Designing a minibinder against a Chloroflexota GED domain-containing protein

The target is a GED domain-containing protein from Chloroflexota. Its binding site consists of helices and a short loop, where many acidic side chains surround a few leucines and a methionine.

The target sequence, possibly one domain of the protein: MTKKRRALKRHSHEQQKQHEREARLQYGPAEVNETIGRWNSYGKARQEEIIAEGDQIYADLADAMQAGKSAGDREVTEILDRWQQHLRHFYEPSLDRLRGLGQLYNSSPDFIANFQNIHTDLPAYLEQVIDAYVDELETAELERMLAEDEAMEQRRRNLSR

The starting binder, with 84 residues and three helices: SEEAFERYVESLVERYKRKIRKKLADKGLSEDELDALSASYVVRFLERQAERSGSESILRAYEAAKIQYREYLKKYGFKGFSLQ

Predicted structure:
Amino acid sequence: MTKKRRALKRHSHEQQKQHEREARLQYGPAEVNETIGRWNSYGKARQEEIIAEGDQIYADLADAMQAGKSAGDREVTEILDRWQQHLRHFYEPSLDRLRGLGQLYNSSPDFIANFQNIHTDLPAYLEQVIDAYVDELETAELERMLAEDEAMEQRRRNLSR
Amino acid sequence: SEEAFERYVESLVERYKRKIRKKLADKGLSEDELDALSASYVVRFLERQAERSGSESILRAYEAAKIQYREYLKKYGFKGFSLQ
Repeated sequence: MTKKRRALKRHSHEQQKQHEREARLQYGPAEVNETIGRWNSYGKARQEEIIAEGDQIYADLADAMQAGKSAGDREVTEILDRWQQHLRHFYEPSLDRLRGLGQLYNSSPDFIANFQNIHTDLPAYLEQVIDAYVDELETAELERMLAEDEAMEQRRRNLSR
Repeated sequence: SEEAFERYVESLVERYKRKIRKKLADKGLSEDELDALSASYVVRFLERQAERSGSESILRAYEAAKIQYREYLKKYGFKGFSLQ
């Protein structure tokens, strides 16, 4: 318990630093400055609450992995909904950012080391479940776009005759 | 690096194009119709992502996708795939 919580805390600190680095690399200067300003405007107590929120999300994902839950499982999807919402403390993530972060969890030595302190297989699990989660969000958005076009076409037919 | 970022942006457009083409594969479209319609949907998909996020990767992918779609419109003369 205590070792697992310590590993999760170190990971959340690294994740915060990585979000800041990612924002600097992938957003324009004005948006990066606003994101950094938002984080710095939180009091330390609030910053600690946000870090603890992230720690709990990864603890829950590790528990799901150990319980044998696979990519696409509803329990895993619900935890990842919390993960996406958590990222909004820092920025509004695009779908490519969510997938990229999952890839980073299983490719950055610092992230890998932190997650492996919890379980050897956790980095690969996170990448797999995040990739499936993002794929589903992409598919859902495309399906909404197709449905909108079908509905618009049906209205046009009804109005014409 | 800038070159790596540009390659990432290109790969993003190609990823969404492949996904969209796969979803449209069973619609009985000619290859030209499939090319044009998928390009239109890539633009619209990226427009929605750009409205939600100011990320440079999405904004540049959106601009690249619009150029690609306009080239399809010139080449094939389609009028039903407006970006409105």

All structures and effects described here come from computation, and none from experiment. Each mutant is made from, and compared with, the best design so far, called the working design.

1. What happens on changing the binder's tyrosine 16 to histidine and arginine 48 to asparagine? The pair is predicted to impair binding severely. In helix 1, Tyr16 rests against the target's Glu138, whereas histidine only grazes that residue and Leu142. In helix 2, Arg48 trades salt bridges with the target's Glu141 and Glu148 for an asparagine hydrogen bond to Glu141. Lost packing and lost charge pairing may both matter, but this mutant cannot separate them.

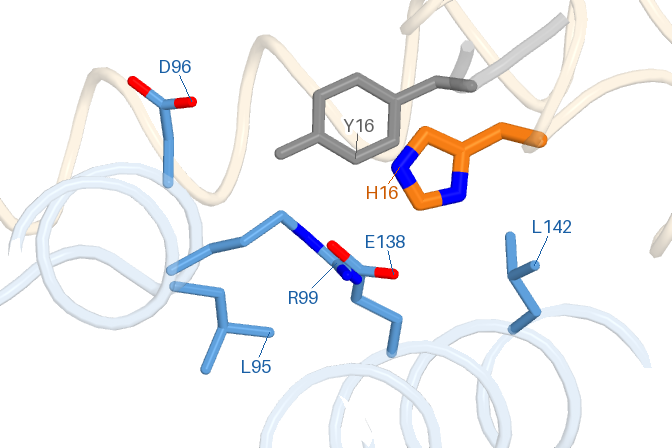
Tyrosine 16 to histidine, with the old side chain gray, the new one orange, and target residues including Glu138 and Leu142 blue. These views use one predicted model apiece and draw its polar contacts as dashes; some don't hold up in repeat predictions, and the text doesn't count them.

2. How does tyrosine 16 to arginine fare? It is expected to reduce affinity greatly. Arginine might seem a natural partner for the target's Glu138, which the tyrosine lies against, but the mutant cannot be placed reliably on the target. There are no new contacts to interpret, though the result suggests that a positive charge cannot stand in for the ring.

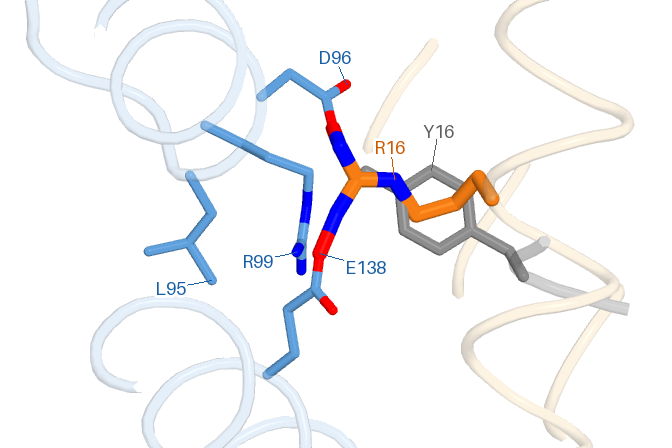
Tyrosine 16 to arginine, with the target's Leu95, Asp96, Arg99 and Glu138.

3. What does alanine 4 to glutamate do? The predicted effect is neutral. Neither side chain makes a lasting contact with the target from this helix 1 position, so the added charge probably lies too far from the site to matter. Alanine stays.

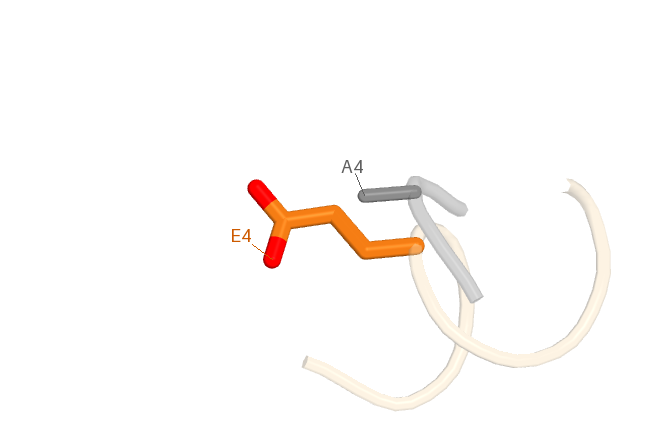
Alanine 4 to glutamate, with no target residue near enough to draw.

4. What follows from changing isoleucine 58 to valine? This is predicted to stabilize the complex, and the mutant becomes the working design. Ile58, in helix 3, presses against the target's Ser94 and Asp96, while valine, one carbon smaller, only brushes them. The reduced contact does not itself explain the gain, although less hydrophobic bulk may fit better beside these polar residues.

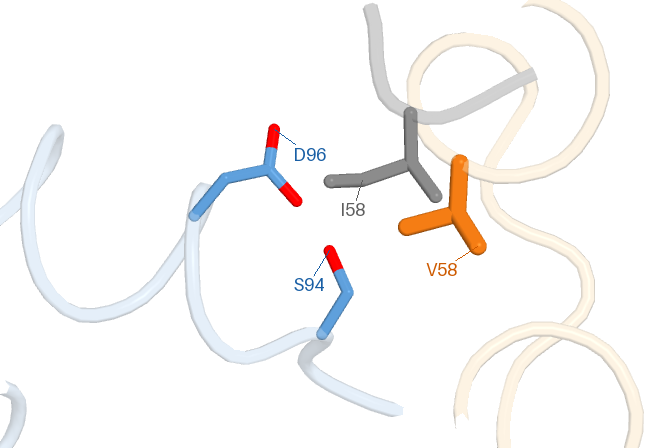
Isoleucine 58 to valine, with the target's Ser94 and Asp96.

5. What about a charge reversal, glutamate 6 to arginine? Predicted binding is about the same, and the change is not kept. This helix 1 position has no persistent target contact with either charge. The binder's Leu12 gains packing against the target's Glu138, without evident benefit.

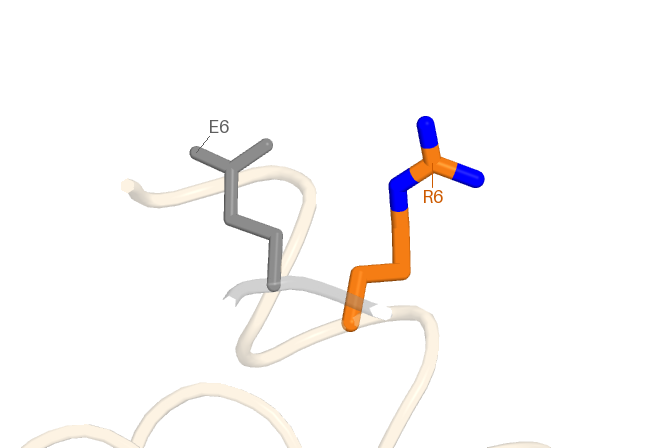
Glutamate 6 to arginine, with the old binder overlaid on the new pose and no target residue close enough to show.

6. How does serine 82 to asparagine compare? The two designs are level by the score, so serine remains. Both small polar residues sit at the end of helix 3 without engaging the target steadily. Elsewhere, the binder's Arg44 adds a hydrogen bond to the backbone of the target's Met145.

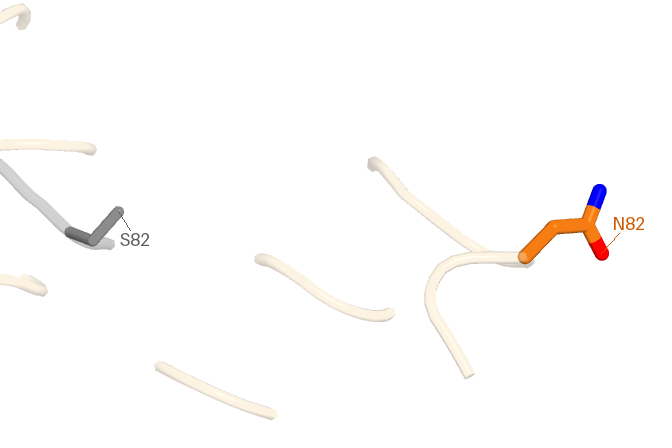
Serine 82 to asparagine, with the old binder overlaid on the new pose and no target residue within drawing range.

7. What is the effect of glycine 54 to alanine? The predicted effect is strongly negative. In the loop between helices 2 and 3, glycine lightly touches the target's Glu31, and alanine adds only a faint contact with the target's Arg97. These contacts do not account for the loss. The loop may need a backbone shape that glycine adopts more easily, or may lack room for a methyl group.

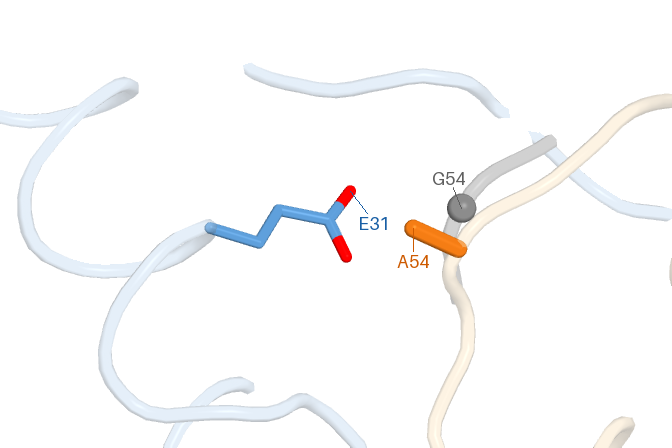
Glycine 54 to alanine, with the target's Glu31.

8. What comes of tyrosine 16 to phenylalanine? Expected affinity is essentially unchanged, and tyrosine is retained. The ring's packing moves from the target's Glu138 to its Leu142, a suitable hydrophobic partner, and the binder's Arg52 no longer lies near the target's like-charged Arg144. Alongside the earlier changes at position 16, this suggests that a large aromatic ring matters more than the hydroxyl.

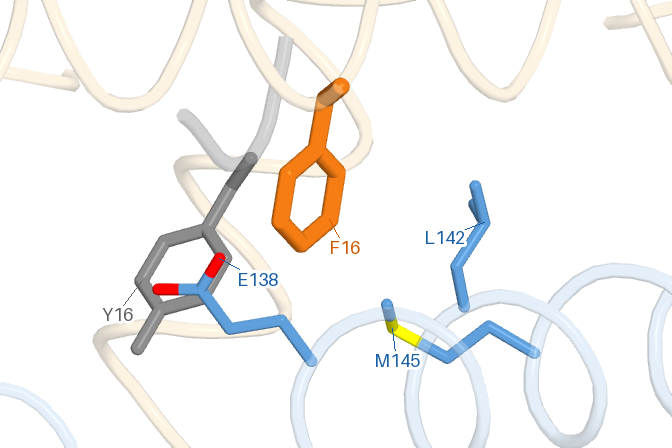
Tyrosine 16 to phenylalanine, with the target's Glu138, Leu142 and Met145 and the old binder overlaid on the new pose.

9. How does the complex respond to tyrosine 8 to lysine? The change is predicted to destabilize it greatly. Tyr8, in helix 1, lies against the target's Asp96 and hydrogen bonds to it. Lysine hardly contacts that aspartate despite its opposite charge, and the binder's Arg44 also loses its packing against the target's Met145. A flexible chain seems a poor replacement for the ring's broad, rigid surface.

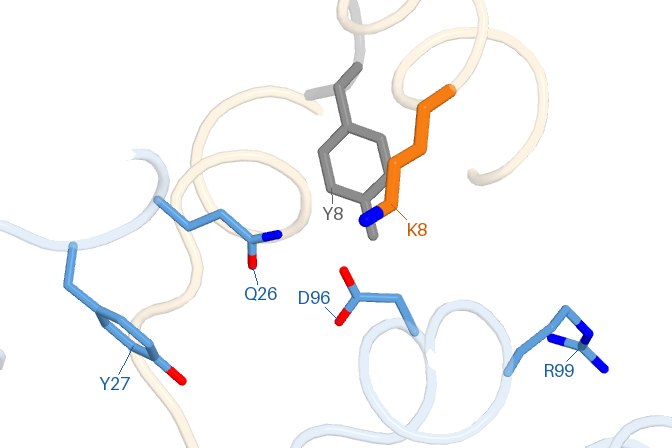
Tyrosine 8 to lysine, with the target's Gln26, Tyr27, Asp96 and Arg99.

10. What if arginine 15 to phenylalanine is combined with serine 55 to alanine? There is little predicted difference, and neither change is adopted. In helix 1, position 15 gives up salt bridges to the target's Asp135 and Glu138, but still lies against the target's Arg99, now without a like charge. In the loop, position 55 exchanges a hydrogen bond to the target's Glu31 for packing against its Arg97. The binder's Tyr16 also gains a hydrogen bond to the target's Glu138, so gains and losses may cancel.

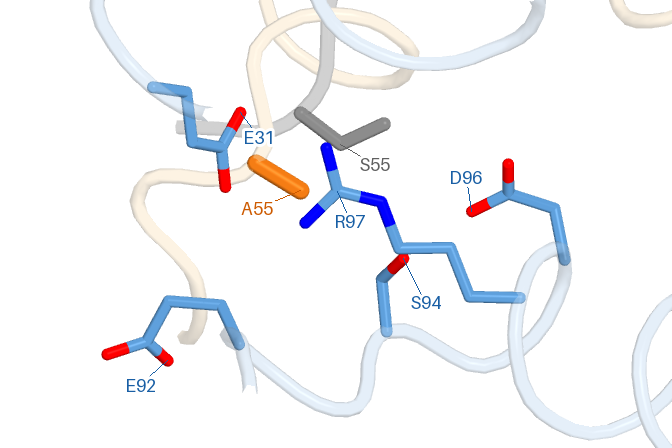
Serine 55 to alanine, with target residues including Glu31 and Arg97.

11. Where does valine 13 to phenylalanine leave the design? It is comparable by the score, and valine stays. Even the larger side chain finds no stable target contact from this part of helix 1. New packing between the binder's Phe81 and the target's Asp149 brings no clear advantage.

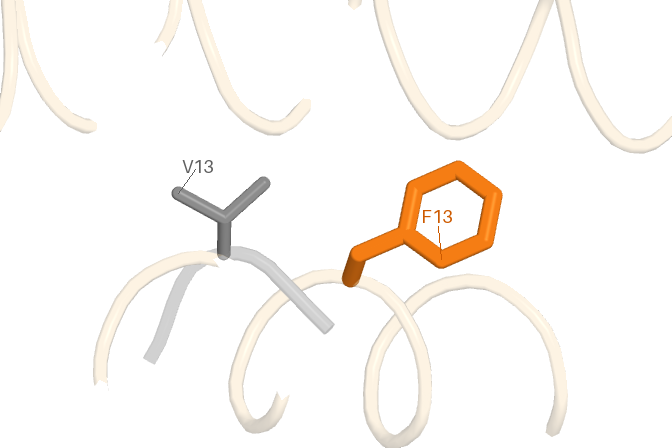
Valine 13 to phenylalanine, with the old binder overlaid on the new pose and no target residue near enough to appear.

12. What do phenylalanine 5 to tyrosine and glutamine 49 to leucine do together? They are expected to reduce affinity sharply. Beforehand, Phe5 in helix 1 touches the target's Gln26, and Gln49 in helix 2 touches its Leu95. An added hydroxyl and a leucine facing a leucine sound harmless, yet the mutant yields no trustworthy bound arrangement. Contacts therefore cannot explain the result, and neither change can be singled out.

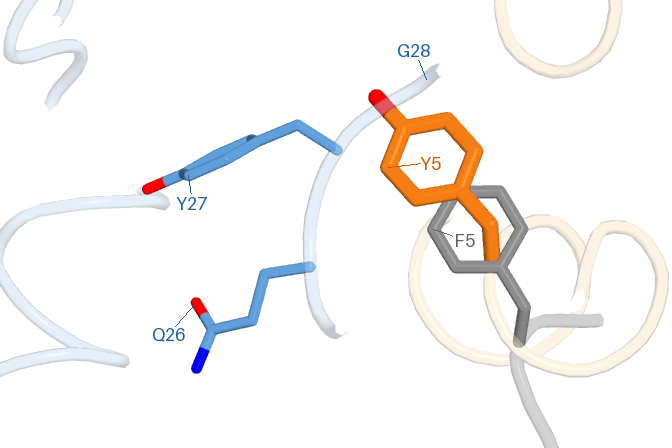
Phenylalanine 5 to tyrosine, with the target's Gln26, Tyr27 and Gly28.

13. What results from glutamine 49 to glutamate with serine 53 to threonine? These helix 2 changes are predicted to improve binding, and both join Val58 in the working design. Where Gln49 leans on the target's Leu95, glutamate hydrogen bonds to that residue's backbone, a role suited to a carboxylate. Position 53 loses a hydrogen bond to the backbone of the target's Glu92, but the bulkier threonine fits against both Glu92 and Ser94. Meanwhile, the binder's Arg52 leaves the target's Glu141 and Arg144 to form a salt bridge with Glu92 and a hydrogen bond to the Pro93 backbone, though it now approaches the target's Arg88. A better fit around this target loop is a plausible explanation, with the credit belonging to the pair.

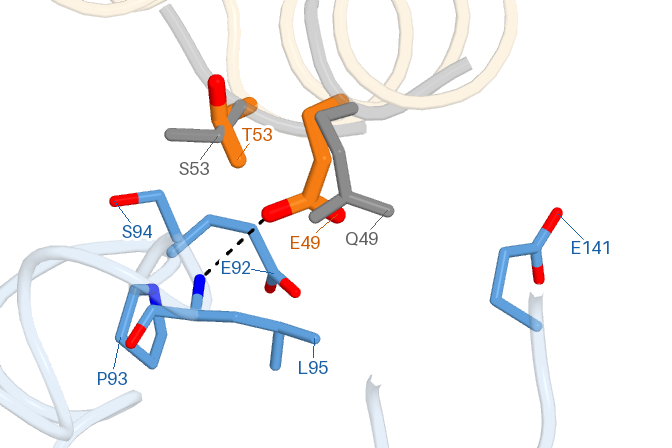
Serine 53 to threonine and glutamine 49 to glutamate, with the target's Glu92, Pro93, Ser94, Leu95 and Glu141.

14. How does tyrosine 8 to histidine turn out? The mutant is inferior by the score. Tyrosine's packing against the target's Asp96 gives way to a histidine hydrogen bond with it and contact with the target's Gln26. The binder's Leu12, Lys19 and Lys23 gain packing, but its Tyr16 loses contact with the target's Leu142 and Met145 and a hydrogen bond to the Glu138 backbone. Taken with the lysine result, this suggests that the larger ring helps seat helix 1.

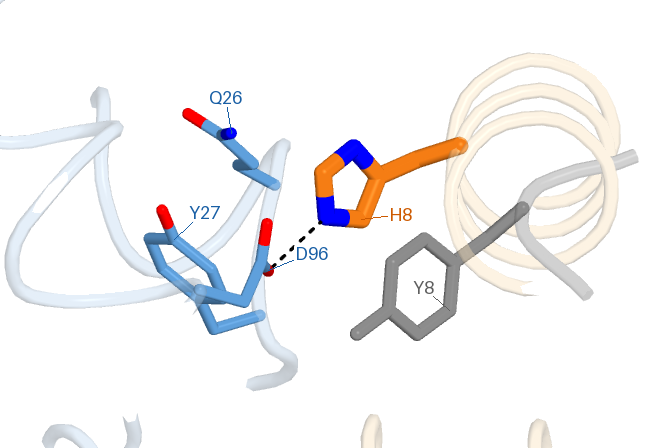
Tyrosine 8 to histidine, with the target's Gln26, Tyr27 and Asp96 and the old binder overlaid on the new pose.

15. What happens with arginine 48 to lysine? The predicted effect is negative. Arginine pairs with both Glu141 and Glu148 of the target, whereas lysine keeps only Glu141. The binder's Tyr8, Leu12 and Arg15 gain interactions with the target's Asp96, but its Tyr16 loses the same contacts as in the previous mutant. Charge alone seems insufficient, probably because arginine's broad guanidinium group is better able to span the two glutamates.

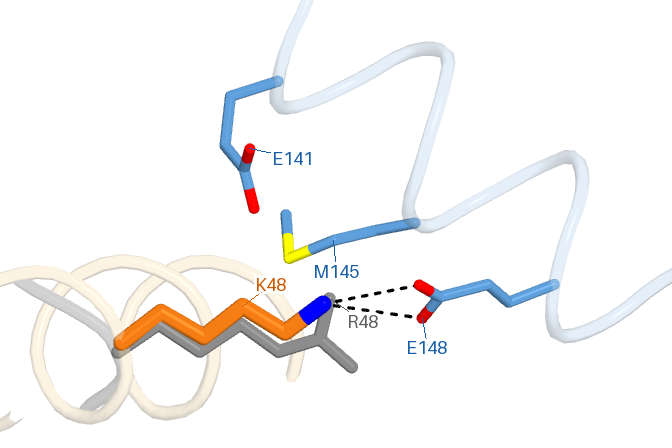
Arginine 48 to lysine, with the target's Glu141, Met145 and Glu148.

16. And arginine 48 to tyrosine? This is predicted to impair binding. The ring rests against the target's Glu141, but the salt bridges to Glu141 and Glu148 vanish. The binder's Lys19 and Lys23 pick up contacts, while its Tyr16 parts from the target's Met145. Every replacement tried at position 48 loses the link to Glu148, which supports the idea that bridging both acids matters.

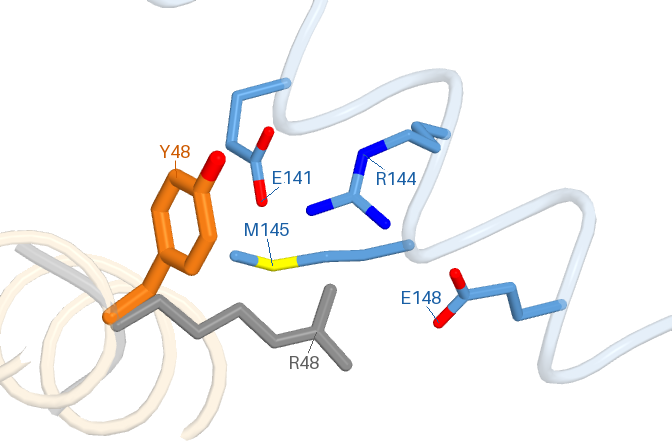
Arginine 48 to tyrosine, with the target's Glu141, Arg144, Met145 and Glu148.

17. What is the outcome of arginine 44 to lysine with phenylalanine 45 to arginine? Together, these helix 2 changes are predicted to destabilize the complex. Lys44 keeps arginine's contacts with the target's Met145 and Asp149 but drops the salt bridge to Glu148. Phe45 lies against the target's Leu95 and Glu141, while Arg45 keeps Leu95 and forms salt bridges with Asp96 and Glu138. The binder shifts, and its Tyr16 and Lys19 lose packing against the target's Met145 and Thr139, respectively. The new charge pairs may not repay that disturbance, though neither change is tested alone.

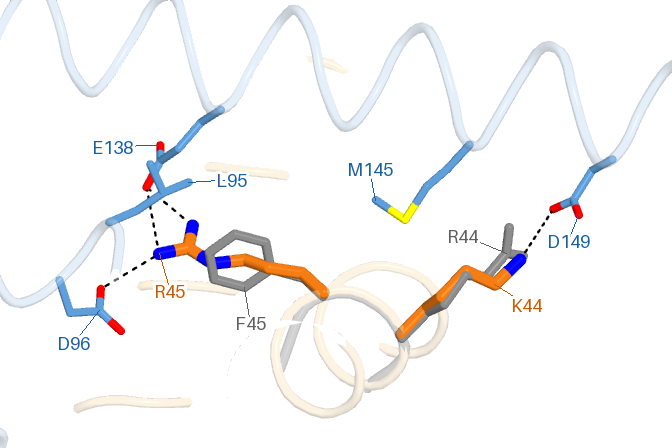
Phenylalanine 45 to arginine and arginine 44 to lysine, with the target's Leu95, Asp96, Glu138, Met145 and Asp149 and the old binder overlaid on the new pose.

The best design overall is mutant 13, which carries isoleucine 58 to valine, glutamine 49 to glutamate and serine 53 to threonine. It is far superior to the start by the score, and its interface is predicted with confidence.

Its sequence: SEEAFERYVESLVERYKRKIRKKLADKGLSEDELDALSASYVVRFLEREAERTGSESVLRAYEAAKIQYREYLKKYGFKGFSLQ

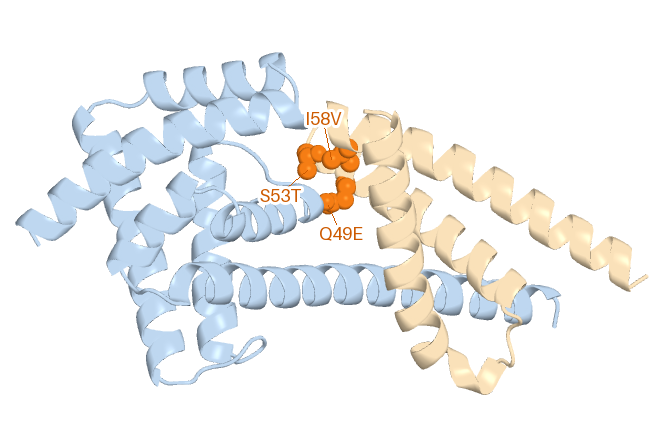
The final complex, with the target pale blue, the binder pale orange, and side chains that differ from the start as orange spheres.

The predictions favor a binder that covers the target's hydrophobic residues and sets positive side chains against the surrounding acids. The binder's Tyr16, Ile20, Tyr41 and Phe45 together cover the target's Leu95, Leu142, Met145 and Leu146. Position 16 accepts tyrosine or phenylalanine, and position 8 does best with tyrosine against the target's Asp96. Arginine is preferred at position 48, where it spans the target's Glu141 and Glu148. The binder's Arg15, Lys19, Lys23, Arg44 and Arg52 supply further salt bridges, although their individual worth is not isolated and Arg15 is replaceable in one paired change.

Around the target's loop from Glu92 to Ser94, the predictions favor a binder with Glu49 and Thr53 together, glycine at 54 and the compact valine at 58. They argue against replacing the rings at 8 or 16 with flexible positive side chains, giving up Arg48, or adding salt bridges at the expense of existing packing. Changes at binder positions 4, 6, 13 and 82, away from the interface, offer no predicted gain.